# Redesigning a minibinder against a DUF5655 domain-containing protein

The target is a DUF5655 domain-containing protein from Eubacteriales.

Target sequence: MDSDILFLWEGWPSALALYVQLEGRLLERYPGMQIRTTKTQVSFSNRYIFALASPPKRKKEDHLVVSFGLGYEKRSPRIFCAAEAARNRWTHHVAVRTPEELDAELFGWLDEAYAFSAAK

Starting binder: SIREAFEELVEAFKSGRRPSLREIAERLLADPENAEFAAYAVVDLLRAAREARSDEERDRRFREVLEKYLAEL

Structure prediction before any mutation:
């Protein structure tokens, strides 16, 4: 990926390591997916953006934030924040602190978000 | 191995080649088992790239960072 993605993670080395693993897994899982980078986050899209990856809000923390959109509020202890960004569009946020948390449950949620985004 | 990746990159700079920050990061972060160690090195390289005022200074600082982390292995 280009240097702009790398600079997003400046100051968060553990988040960077997790991001690289996430990106590789997503590219393998969704071959038609597009990746875009802003100054604050990376977005993953098919028809629309279905997921985001970002550093934590607080500089003292060093974990990866994975976000995904569904048409309903999914509830789980792993989802630390969920907000209705628009009618029937819920953004969910998950903190990932270890490679083991990039697991079948998380990717199952990302599959749902991918399908929701493709069907809109 | 991660040691071999660092050794090859240091040798690249010694031989006058100039791998880019992207190439270095892709090489170092390729192995998930060593990804966190590699990520600390990459963050130091990002800082070096931001602070360097010339290509020569950047390459020198990149080599220094790579040697620092290689010595930890």
């Amino acid at each position: 990926m280009d240097s702009d993605i790398l600079f997003l993670w400046e100051g968060w080395p553990s988040a960077l390591a997790l991001y690289v693993q996430l990106e590789g897994r997503l590219l393998e899982r969704y071959p038609g997916m597009q990746i875009r980078t802003t100054k604050t986050q990376v977005s993953f899209s098919n028809r629309y953006i279905f997921a985001l990856a970002s550093p934590p809000k607080r500089k003292k923390e060093d974990h990866l934030v994975v976000s995904f959109g569904l048409g309903y509020e999914k509830r789980s202890p792993r989802i630390f924040c969920a907000a209705e960004a628009a009618r029937n569009r819920w953004t969910h946020h998950v903190a990932v602190r270890t490679p083991e948390e990039l697991d079948a449950e998380l990717f199952g949620w990302l599959d749902e978000a991918y399908a929701f985004s493709a069907a809109k | 191995s991660i040691r071999e990746a660092f050794e090859e990159l240091v040798e690249a700079f010694k031989s006058g080649r100039r791998p880019s920050l992207r190439e270095i990061a892709e090489r170092l972060l390729a192995d998930p088992e060593n990804a966190e160690f590699a990520a600390y090195a990459v963050v130091d390289l990002l800082r070096a790239a931001r602070e360097a005022r010339s290509d020569e200074e950047r390459d020198r600082r990149f080599r220094e960072v790579l040697e620092k982390y290689l010595a930890e292995l």

Every structure and binding outcome described here is a computational prediction, not a measurement.

1. The variant combining A35->R, E36->D and L46->R has a predicted affinity far below the starting design's. Originally, binder E36 hydrogen-bonds to target S14, binder L46 rests against target L6, F7 and E10, and binder A35 grazes target A17 and Q21. The variant cannot be placed reliably, and no single swap can be blamed. The start remains the working design.

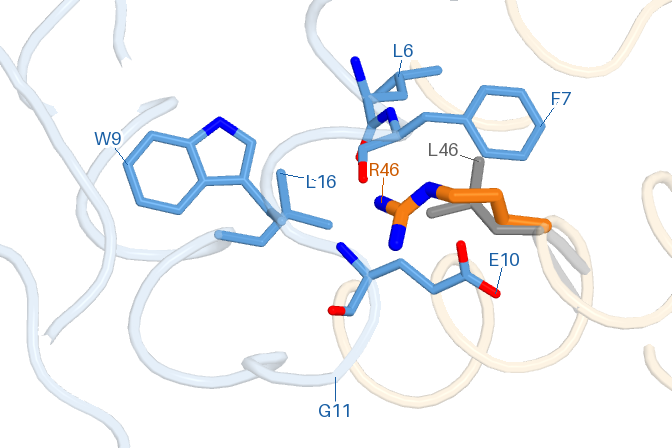
L46->R, overlaid on the earlier pose near target L6, F7 and E10, with the old side chain gray, the new one orange and target residues blue. Each close-up shows one of several predicted models, with close polar atoms joined by dashes; the text goes by what most predictions agree on, which may be fewer bonds.

2. With Y40->R, the modelled association seems to deteriorate. Tyrosine and arginine at this position in the binder's third helix both lie against target P13, so the contacts do not explain the loss. Tyrosine stays.

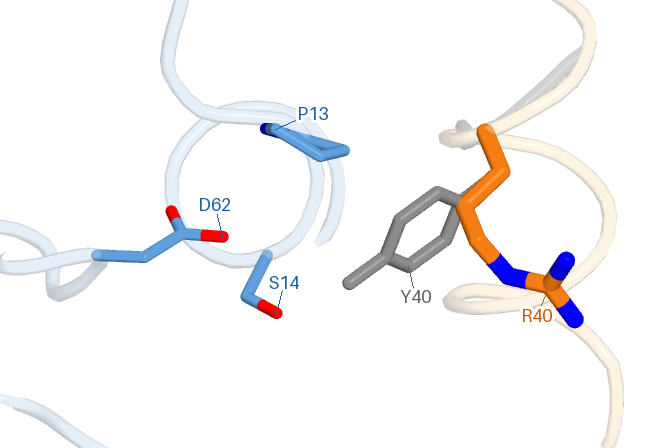
Y40->R beside target P13, S14 and D62.

3. Due to E36->R, Y40->F and R47->N, the predicted interaction is severely undermined. The binder shifts, trading its contacts from positions 36 and 40 to target S14 and P13 for a salt bridge to target E10 and packing against target L6. Binder N47 hydrogen-bonds to target D2. These new contacts apparently cannot replace the original arrangement, and the swaps are dropped.

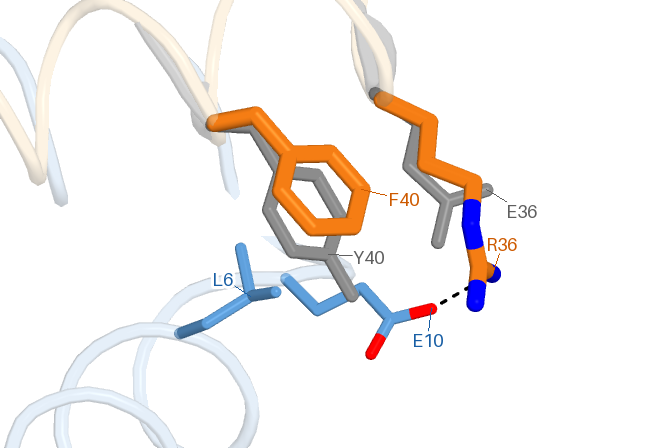
Y40->F and E36->R near target L6 and E10, with the old binder overlaid on the new pose.

4. The L46->P variant's affinity is predicted to sink far below the working design's. Leucine covers target L6, F7 and E10, whereas proline yields no dependable binding arrangement. Proline lacks a backbone amide hydrogen and probably disrupts the third helix.

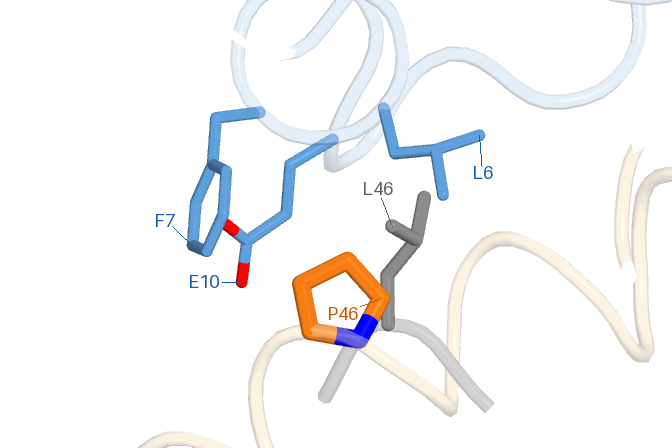
L46->P beside target L6, F7 and E10.

5. With L46->K, the computed association seems to deteriorate sharply, and the binder's placement becomes uncertain. Lysine could in principle pair with target E10, but putting a charge beside the nonpolar target residues L6 and F7 probably costs more than that would return.

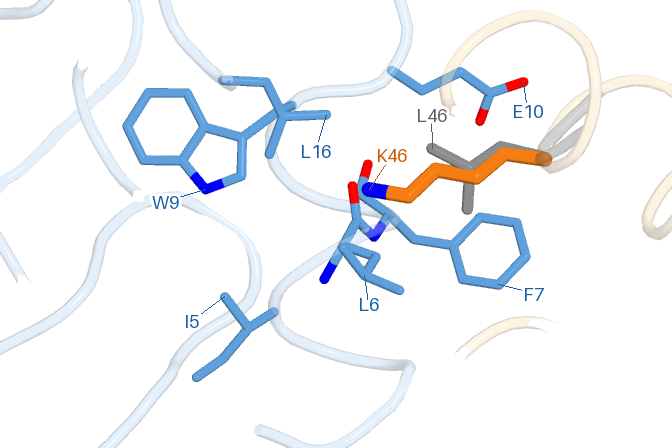
L46->K, overlaid on the earlier pose near target L6, F7 and E10.

6. Due to V42->H, the modelled interaction is greatly weakened. Binder V42, on the third helix, sits against target L16, while the histidine variant finds no convincing fit. A larger, more polar ring probably suits this hydrophobic contact poorly, and valine stays.

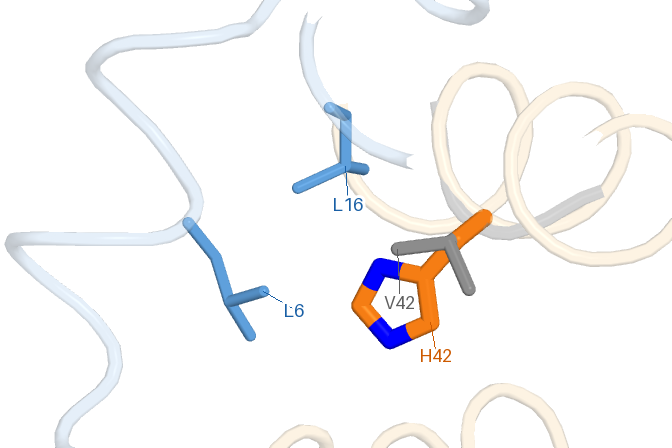
V42->H, overlaid on the earlier pose near target L6 and L16.

7. The E36->F variant's predicted affinity rises above the working design's. Glutamate's hydrogen bond to target S14 gives way to a ring lying against target S14, A17, L18 and P99, and binder R50 gains packing against target E10. Covering this largely nonpolar patch appears to be worth more than the hydrogen bond. This variant becomes the working design.

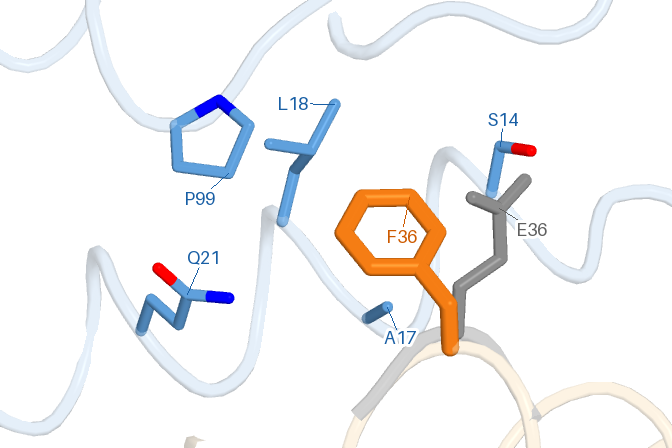
E36->F among target S14, A17, L18 and P99.

8. With L46->F, the predicted association seems to weaken. The ring reaches target L6, F7 and E10, as leucine does, but binder L21 and R50 lose their packing against target F7, and binder E26 loses its hydrogen bond to the target M1 backbone. The extra bulk may nudge these neighbours away, and the swap is not kept.

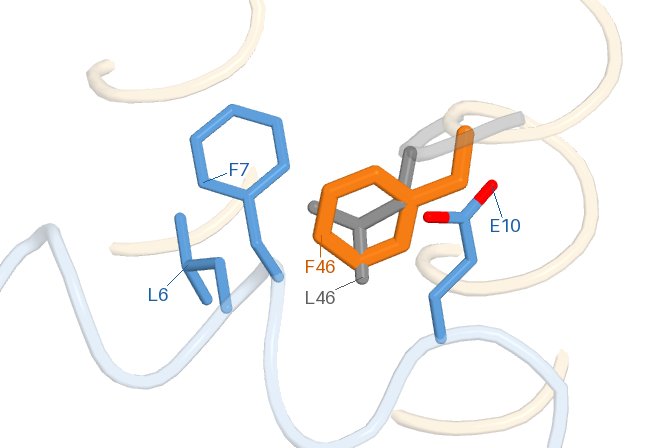
L46->F beside target L6, F7 and E10.

9. Due to A35->F, the computed interaction is badly undermined. Alanine, early in the third helix, only brushes target A17 and Q21, and with phenylalanine no reliable complex emerges. Any space here is probably too small for a ring.

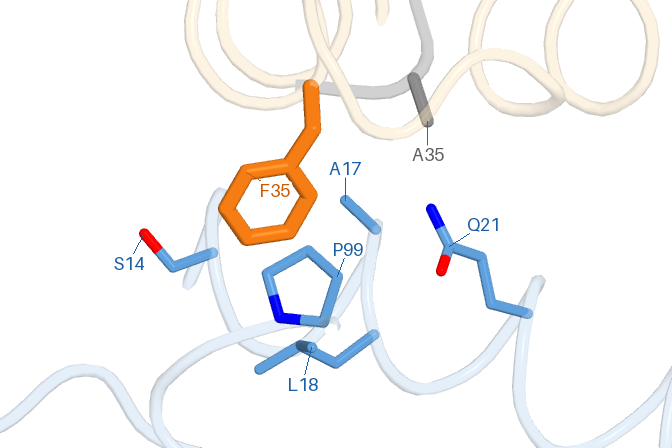
A35->F near target A17, L18 and Q21.

10. The R50->F variant's affinity is expected to fall far below the working design's. Binder R50 lies along target F7 and E10 and forms a salt bridge with the latter. Phenylalanine cannot supply that charge pairing, which may be why the variant has no well-defined placement. Arginine stays.

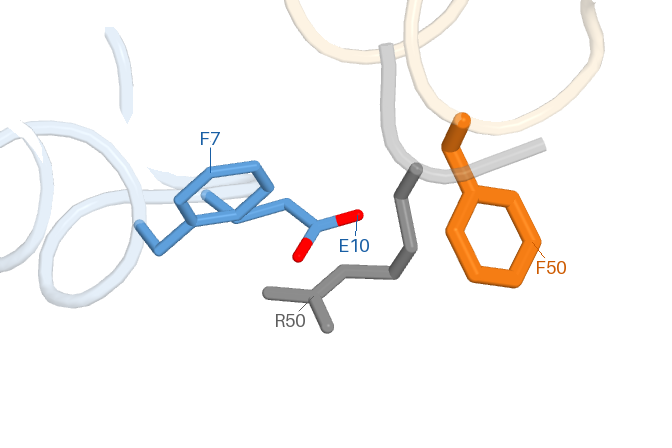
R50->F beside target F7 and E10.

11. With R22->K, Y40->R and L46->I, the modelled association seems to improve. Binder position 22 still only skims target M1 and L6, position 40 still meets target P13, and position 46 still covers target L6, F7 and E10. These contacts do not explain the gain, and no swap can take the credit, particularly as Y40->R alone is unfavorable in variant 2. All three enter the working design.

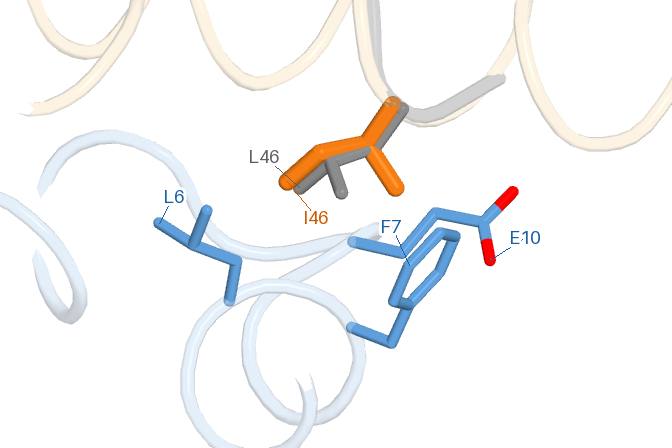
L46->I beside target L6, F7 and E10.

12. Due to A35->V, the predicted interaction is reinforced. Where alanine hardly reaches the target, valine nestles against target A17, V20 and Q21, and binder V43 gains a contact with target G11. Valine seems to fill a gap that phenylalanine overfills, and it is carried forward.

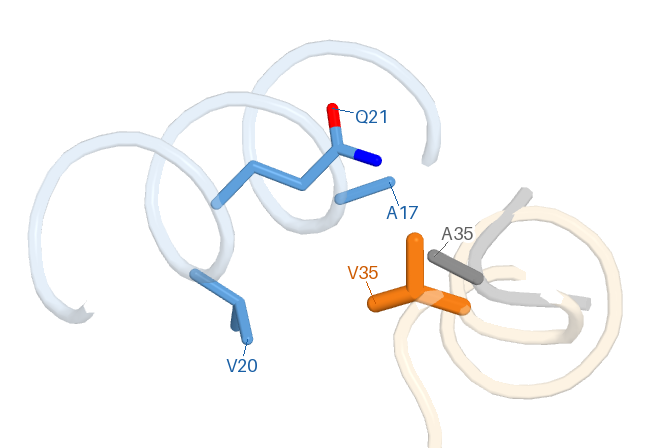
A35->V beside target A17, V20 and Q21.

13. The I46->L variant's computed affinity stays about level with the working design's. Both isomers contact target L6, F7 and E10, suggesting that aliphatic character and size matter more here than where the side chain branches. Isoleucine is retained.

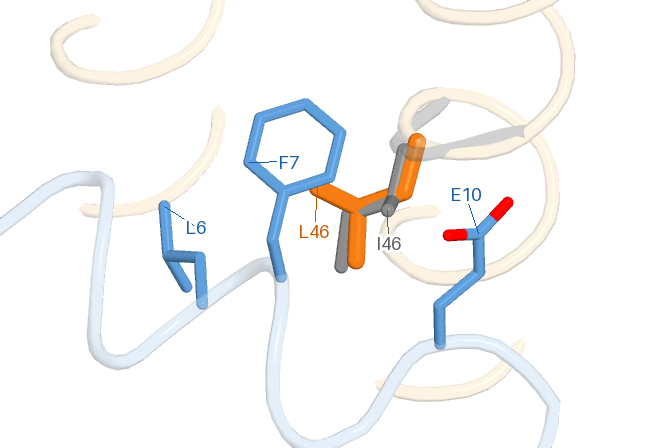
I46->L beside target L6, F7 and E10.

14. With V35->R, I46->S and A49->L, the predicted association seems to deteriorate greatly, leaving no trustworthy pose. The swaps put a long, charged side chain by target A17, V20 and Q21, a small polar one by target L6 and F7, and more bulk where binder A49 just reaches target F7. Any of these could contribute, and none is kept.

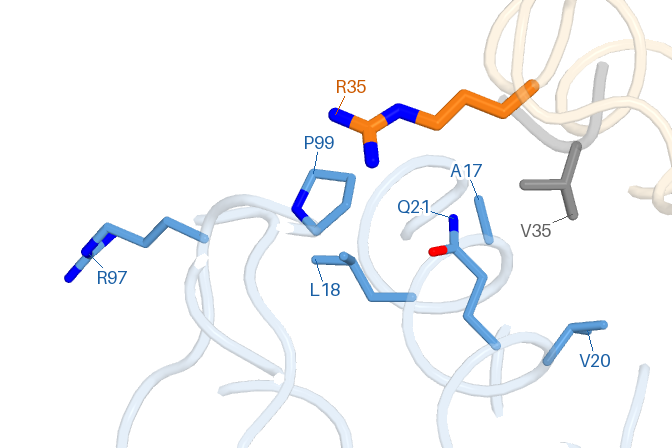
V35->R near target A17, V20 and Q21.

15. Due to F36->M, the modelled interaction is undermined. Methionine touches target P13 and S14 but gives up the ring's contacts with target A17, L18 and P99. A flexible chain apparently covers this patch less well than a broad ring, so phenylalanine stays.

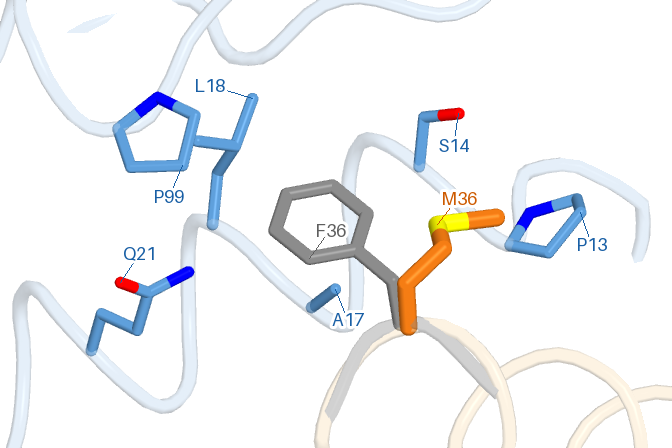
F36->M among target P13, S14, A17, L18 and P99.

16. The L29->A variant's predicted affinity drops far below the working design's. Binder L29 extends from the second helix to target V20, and shortening it leaves the binding mode unresolved. The leucine probably supplies needed hydrophobic contact and may also support the binder's fold.

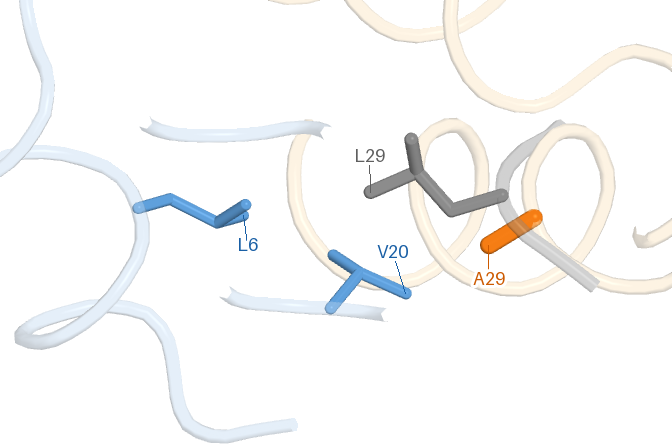
L29->A near target L6 and V20.

17. With E26->S, the computed association seems to hold. Serine, like glutamate, hydrogen-bonds from the second helix to the backbone of target M1, so the negative charge appears dispensable. The working design keeps glutamate.

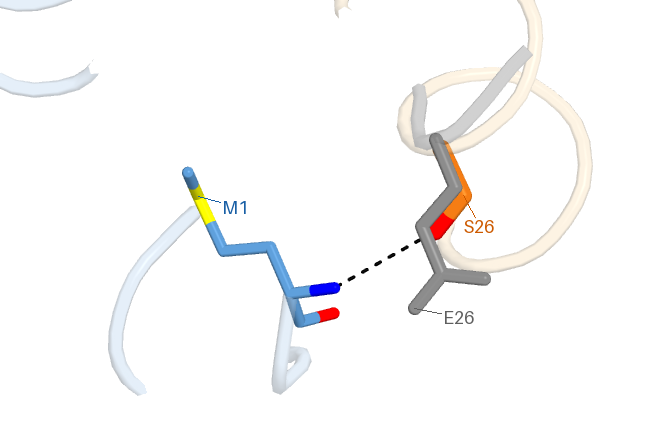
E26->S beside target M1.

18. Due to F36->M, V43->L and R50->I, the predicted interaction is heavily undermined. The binder sits differently, with M36 on target L6, L43 on target V20 and I50 on target L27. The ring's packing and the salt bridge to target E10 are both gone. F36->M is unfavorable alone, but the larger loss cannot be assigned to one swap.

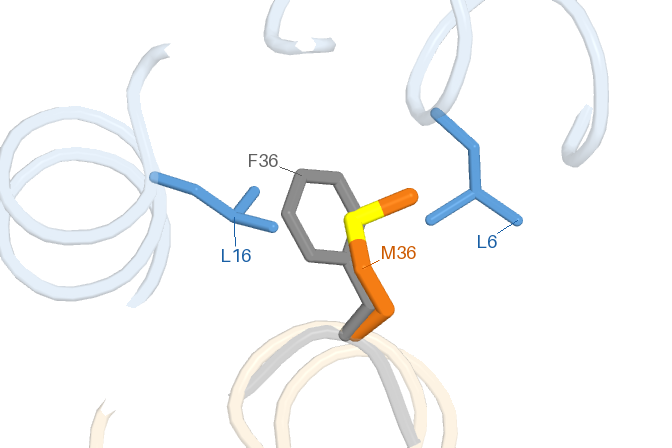
F36->M near target L6 and L16, with the old binder overlaid on the new pose.

The best design is variant 12, which carries R22->K, A35->V, E36->F, Y40->R and L46->I and is predicted to bind far better than the start.

Final binder: SIREAFEELVEAFKSGRRPSLKEIAERLLADPENVFFAARAVVDLIRAAREARSDEERDRRFREVLEKYLAEL

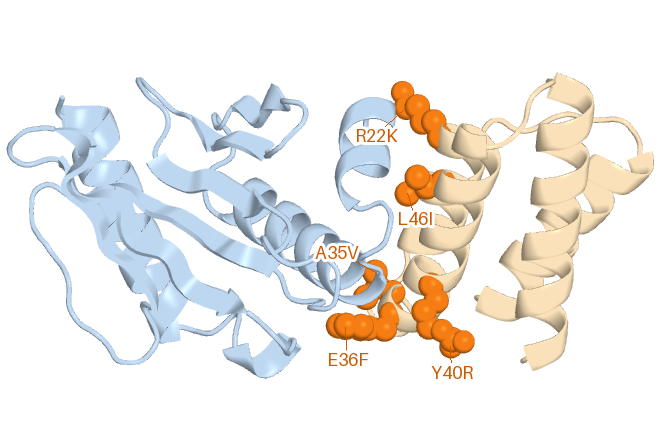
The final complex, with the target pale blue, the binder pale orange and the side chains that differ from the start as orange spheres.

The predictions favor a largely hydrophobic face on the binder's third helix, with each side chain sized to its site. Position 35 does best with valine against target A17, V20 and Q21, and position 36 with phenylalanine over target S14, A17, L18 and P99. Position 46 takes leucine or isoleucine against target L6, F7 and E10. Between them, binder A39, V42 and V43 cover the region around target P13 and L16, while binder R50 pairs with target E10. The second helix adds nonpolar contacts from L21, A25 and L29 to target L6, F7 and V20, and a hydrogen bond from glutamate or serine at 26 to the target M1 backbone.

The predictions disfavor a large ring at binder position 35 or 46, methionine at 36, histidine at 42, lysine or proline at 46, trimming L29 to alanine, and exchanging R50 for a nonpolar side chain.